The binder covers a patch of the HigA family addiction module antidote protein from Gammaproteobacteria where helices and neighbouring loops meet, presenting aromatic and aliphatic side chains alongside polar and basic ones. It is a minibinder of 67 residues, and its second and third helices lie against this surface.

Target sequence: MTLVRSNKLPATHPGLIFKKRILEAHDLTVSEAAKKMHINRPHLNNFSTGKVSVTVPLAMKLEKSTGISAGFWLNLQKTYDLFINRNLIIDCEPLFNLKTA

Starting binder sequence: SRLKGLYKYLEKIKKKAEKLIADGLTPGDAMNAVQDEALETASREFGDDLVDEAVFFLMDLPIANNQ

A model of the two together, with the target as the first chain:
């Protein structure tokens, strides 16, 4: 039985959203942002280029530094992760009879 | 245009979130409640290329900035 999900919702990595709407929109360099966020500059750079995921600690720093809630950033990460994995073959069986609504 | 239609729709999402806050949800909980719906509808009804515009619209709402 296949569960219906919107795994095909296209999603931009939250780091690229951060780069465009926070860094570029406020004319901030990665270096300036990393200094203010008290975060390793290579780490923030990797985030801003889509190479590392939003973690809870990063989401909390993003909330404090941008005012945009940690939950919003984590939800963007969830959407992105589901999108990039949309073609995974999932080898498992139902735990019980899954009834169709 | 598709973009104009999207913004009209997103204004409805904004009002839905505002009603949730009036009904007692925190701004963060209200945003979480509408975020997935908004992005799904943006993709389905207006186009995959406009999903980021919906993200930007939601990020600019005052409720996104209030924990």

Each mutant is built on the current lead, the best design so far, and compared with it. All structures and outcomes described here are computed predictions, and none has been measured at the bench.

## Mutant 1: V55R

Checked in silico, V55R looks like a major downgrade. In the starting design, Val55 of binder helix 3 rests against the target's Ile17, Phe72 and Leu76, whereas with arginine the binder cannot be placed reliably. A long, charged side chain probably fits poorly among these nonpolar residues. Valine stays.

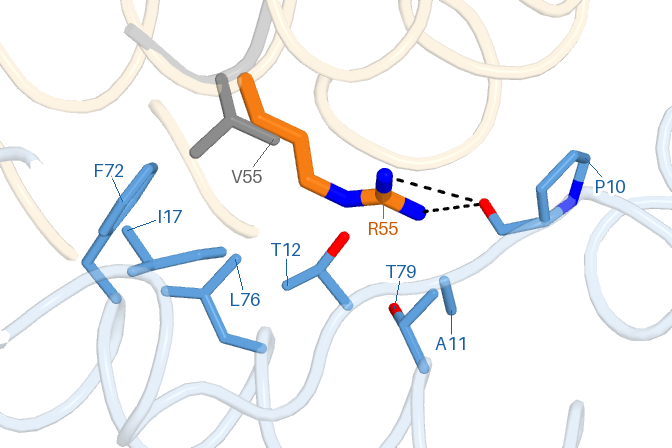
V55R near target Ile17, Phe72 and Leu76, with the old side chain gray, the new one orange and target residues blue. Each close-up shows one of several predicted models, with close polar atoms joined by dashes; the text goes by what most predictions agree on, which may be fewer bonds.

## Mutant 2: I63A

The prediction for I63A is an improvement. Neither isoleucine nor alanine at this helix 3 position keeps a consistent contact with the target, so the contacts do not explain the gain. The edit enters the current lead.

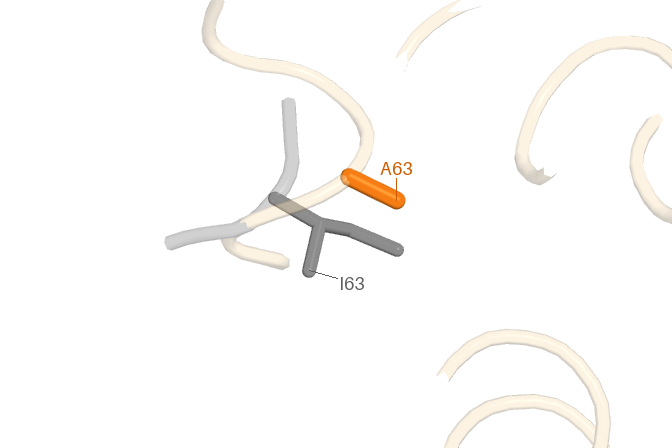
I63A, with no target residue near enough to be drawn.

## Mutant 3: F56N

In terms of predicted binding, the F56N mutant is severely impaired. Phe56 of binder helix 3 lies against target Ile17, Lys20 and Arg21, and asparagine leaves the complex without a dependable arrangement. Lysine and arginine have long hydrocarbon stems, which a broad ring presumably covers better than a small amide. The edit is dropped.

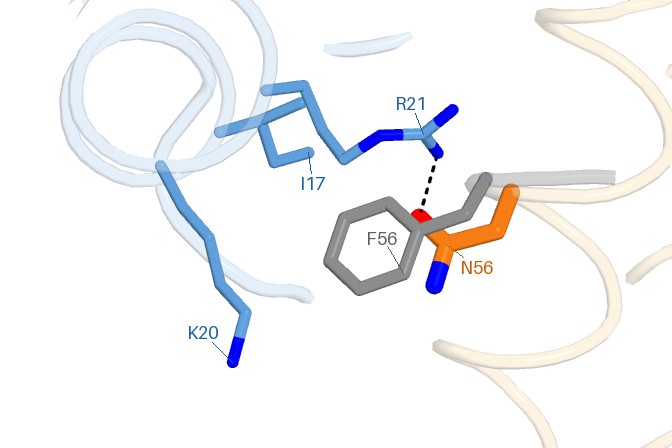
F56N beside target Ile17, Lys20 and Arg21.

## Mutant 4: Q67S

Computed affinity following Q67S stays near that of the current lead. The binder's terminal Gln67 touches the target's Gly67, while serine finds no lasting partner. Elsewhere, binder Ala64 meets target Phe72 and binder Glu40 forms a salt bridge with target Arg5, but binder Arg44 also brings a like charge near Arg5. These changes may offset one another, and the edit is not kept.

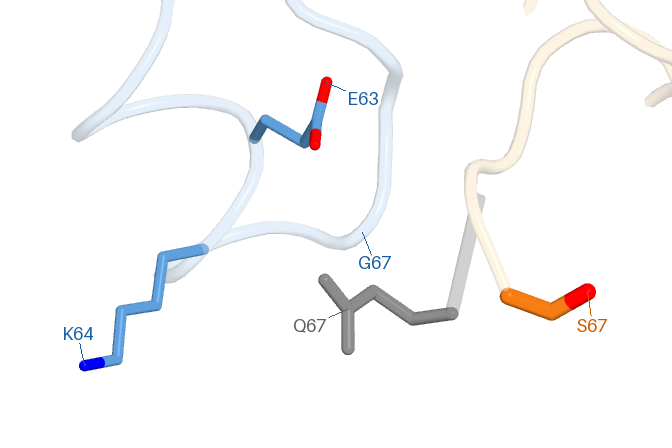
Q67S with target Glu63, Lys64 and Gly67.

## Mutant 5: Q67H

Under Q67H, modelled binding is essentially unaffected. Histidine also gives up the contact with target Gly67, here with no new contacts elsewhere. Taken with the serine result, this suggests that the binder's last side chain contributes little. Glutamine remains.

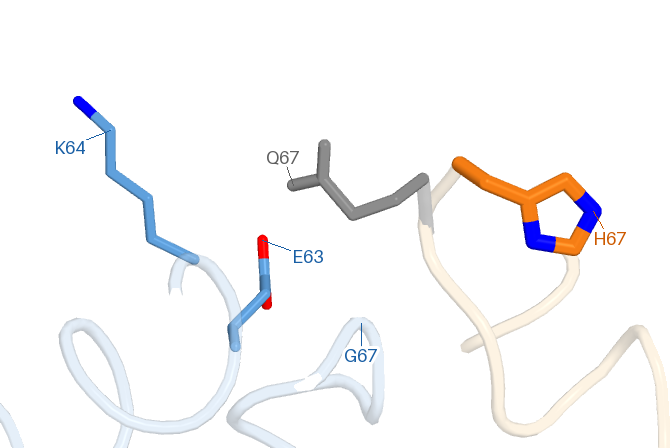
Q67H with target Glu63, Lys64 and Gly67.

## Mutant 6: F56Q

The complex bearing F56Q is predicted to be far looser than that of the current lead. In place of phenylalanine's packing against target Ile17, Lys20 and Arg21, there is again no trustworthy binding geometry. Glutamine is longer than asparagine yet also fails, which points to a need for nonpolar surface beyond mere reach. Phe56 is retained.

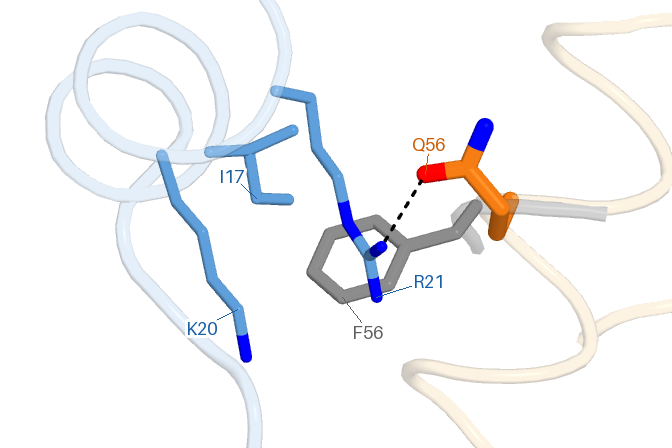
F56Q beside target Ile17, Lys20 and Arg21.

## Mutant 7: A64G

Assessed by computation, A64G appears to be a downgrade. Ala64, late in binder helix 3, shares a main-chain hydrogen bond with target Ser69. Glycine loses it and only grazes target Gly67 and Ile68, although binder Met59 gains contact with Ile68. Since glycine has the same hydrogen-bonding groups, its greater flexibility is a plausible cause. Alanine stays.

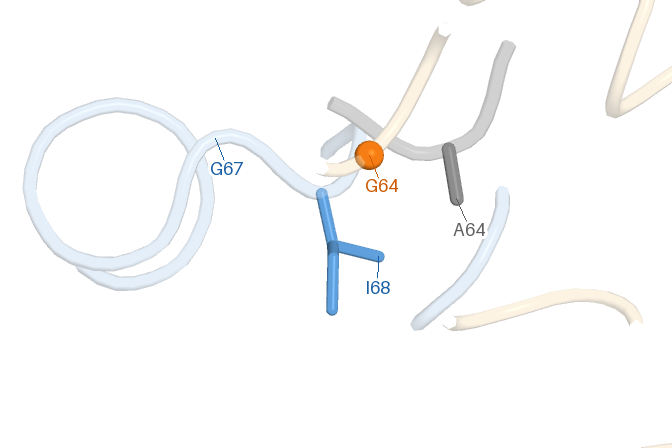
A64G near target Gly67 and Ile68, with the old binder laid onto the new pose.

## Mutant 8: P62D

P62D amounts to a large predicted improvement. Pro62 in binder helix 3 has no stable target contact, whereas aspartate settles against target Ser69 and hydrogen bonds to both its backbone and its side chain. Binder Asn66 trades a hydrogen bond to target Glu63 for bonds to Ser69 and the Gly67 backbone, and binder Met59 gains packing with target Ile68. The binder also loses Ala64's bond to Ser69 and Asn65's contact with Gly67.

A short carboxylate is well suited to accepting hydrogen bonds from an exposed loop, and removing proline may also relax the helix. The edit joins I63A in the current lead.

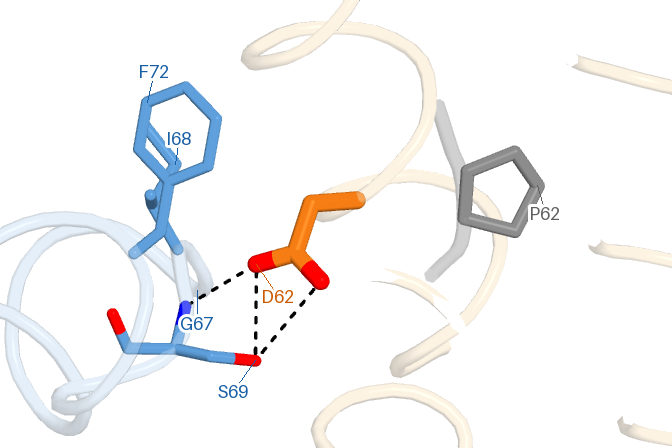
P62D near target Gly67, Ile68, Ser69 and Phe72, with the old binder laid onto the new pose.

## Mutant 9: D52T

As regards binding, the D52T mutant is expected to be greatly impaired. Asp52 in binder helix 3 hydrogen bonds to target Thr12, but threonine merely brushes Thr12 and Ile17. Binder Asn66 also loses its bond to target Ser69. Threonine's hydroxyl, held close to the backbone, probably cannot reach where the carboxylate does. The edit is discarded.

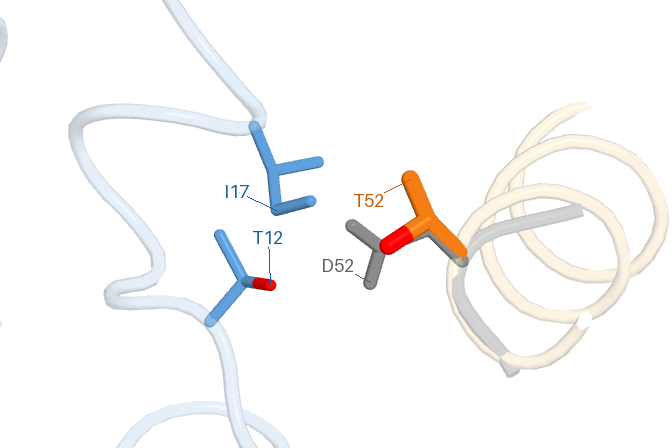
D52T beside target Thr12 and Ile17.

## Mutant 10: D52Q

Relative to the current lead, predicted affinity decreases following D52Q. Glutamine preserves the hydrogen bond to target Thr12, which may be why it costs less than threonine. However, binder Val55 loses contact with target Ile17 and Phe72, suggesting that aspartate's length or charge also matters to the fit. Asp52 stays.

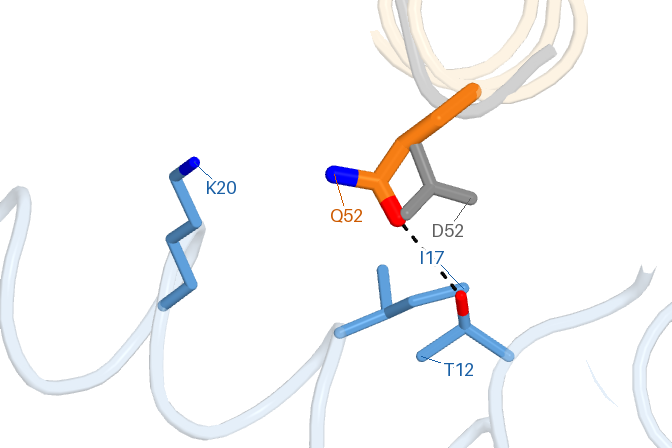
D52Q beside target Thr12, Ile17 and Lys20.

## Mutant 11: Q35F

With Q35F, computed binding is better. Gln35 in binder helix 2 contacts target Phe72 and Asn75 and hydrogen bonds to the latter. Phenylalanine forgoes that bond, keeps both contacts and extends to target Leu76. Within the binder, Asp62 gains contact with target Phe72 as Val55 loses it, Phe56 leaves target Ile17, and Asn66 releases target Ser69. Fuller coverage of the hydrophobic patch seems to outweigh these losses, and the edit is carried forward.

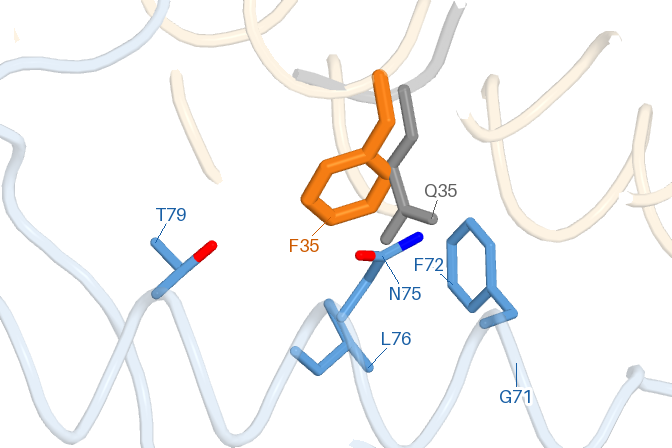
Q35F against target Phe72, Asn75 and Leu76.

## Mutant 12: D62L

The modelled complex bearing D62L is likely much looser than the current lead's. Leucine lies against target Ile68, Ser69 and Phe72 but cannot make aspartate's hydrogen bonds to Ser69. Binder Met31 loses Phe72, while binder Val55 regains it and binder Asn32 meets target Gly71. Because leucine is also free of proline's constraints, the result supports the inference that polar bonding gives Asp62 its value. Aspartate is kept.

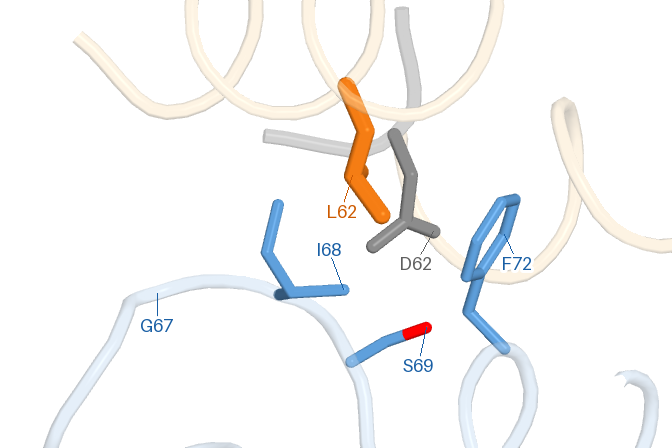
D62L near target Gly67, Ile68, Ser69 and Phe72.

## Mutant 13: L39H

Examined in silico, L39H looks like a steep downgrade. Leu39 of binder helix 2 sits against target Leu9. Histidine keeps that contact, reaches target Thr79 and hydrogen bonds to the backbone of target Pro10, but binder Val51 and Val55 lose target Leu9 and Leu76, respectively. The polar ring may disturb the surrounding hydrophobic packing more than its new bond can repay. Leucine remains.

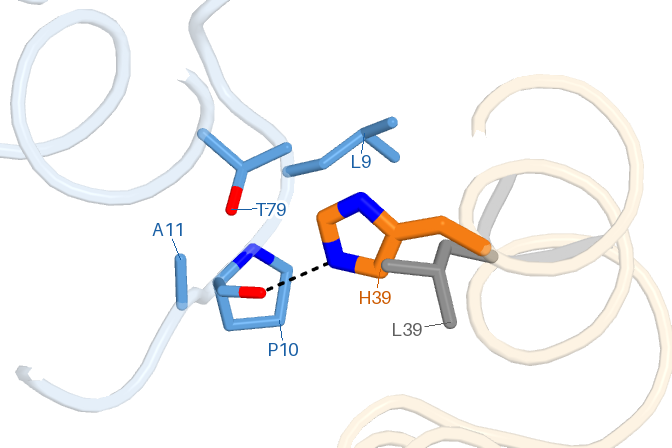
L39H among target Leu9, Pro10, Ala11 and Thr79.

## Mutant 14: D36F

Overall, D36F is predicted to be a neutral change. Asp36 in binder helix 2 touches target Val4 and forms a salt bridge with Lys78, while phenylalanine instead leans on target Asn75, Lys78 and Thr79. Packing apparently substitutes for the charge pair without surpassing it, and the edit is not adopted.

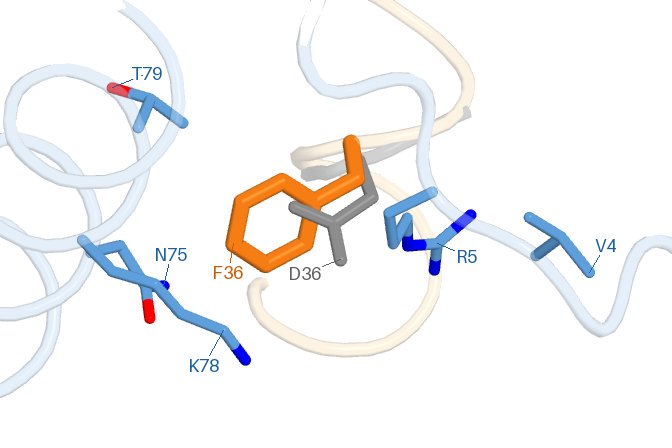
D36F with target Val4, Asn75, Lys78 and Thr79.

## Mutant 15: G5K

In modelled binding, the G5K mutant is about unchanged. This position lies in binder helix 1, where neither glycine nor lysine engages the target persistently, consistent with the outcome. The current lead stands.

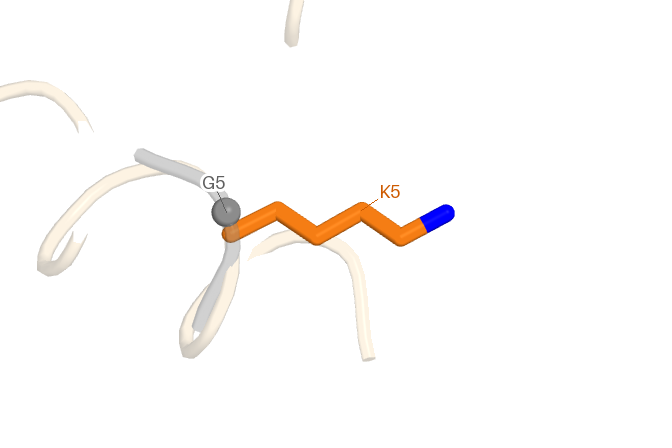
G5K, with no target residue close enough to be shown.

## Mutant 16: E40I

Expected affinity following E40I is roughly maintained. Glu40 in binder helix 2 rests on target Val4 and Leu9, whereas isoleucine only skims Arg5 and Leu9. Glutamate's contacts near the target's amino terminus therefore seem to matter little. The edit is left out.

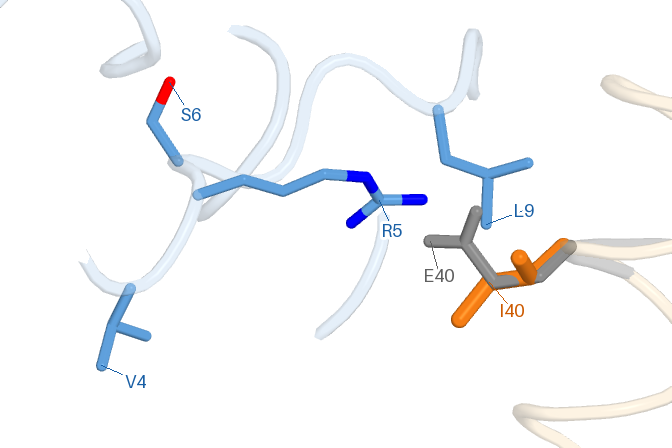
E40I near target Val4, Arg5, Ser6 and Leu9.

## The resulting design and the target's preferences

The best design overall is Q35F+P62D+I63A. It is predicted to bind far better than the starting design, and its interface is modelled with confidence.

Final binder sequence: SRLKGLYKYLEKIKKKAEKLIADGLTPGDAMNAVFDEALETASREFGDDLVDEAVFFLMDLDAANNQ

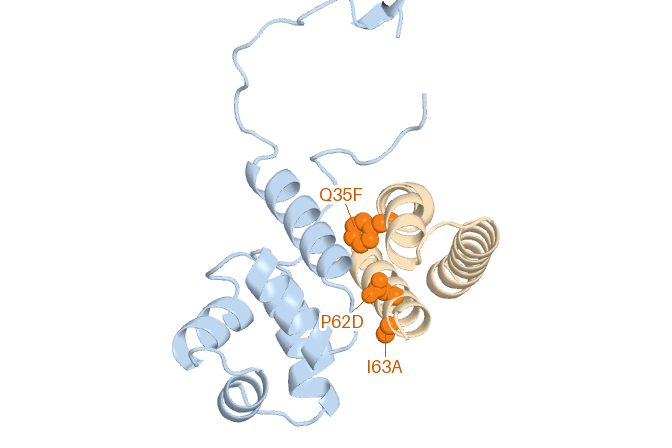
The whole final complex, with the target pale blue, the binder pale orange and the Q35F+P62D+I63A side chains as orange spheres.

The predictions favor a hydrophobic core over target Ile17, Phe72 and Leu76, formed by binder Phe35 and the compact Val55 together with Met31, Leu58 and Met59, three positions that are not varied here. On its flanks, they favor leucine at binder position 39 against target Leu9, and phenylalanine at 56 across target Lys20 and Arg21.

At the target's loops, short hydrogen-bond acceptors fare best: binder Asp52 for Thr12 and binder Asp62 for Ser69. Alanine is preferred to isoleucine at binder position 63 and to glycine at 64, while positions 5, 36, 40 and 67 tolerate the edits tried without benefit. The changes to avoid, on these predictions, are polar or charged side chains at 39, 55 and 56 and replacement of either anchoring aspartate, even when the substitute offers new contacts.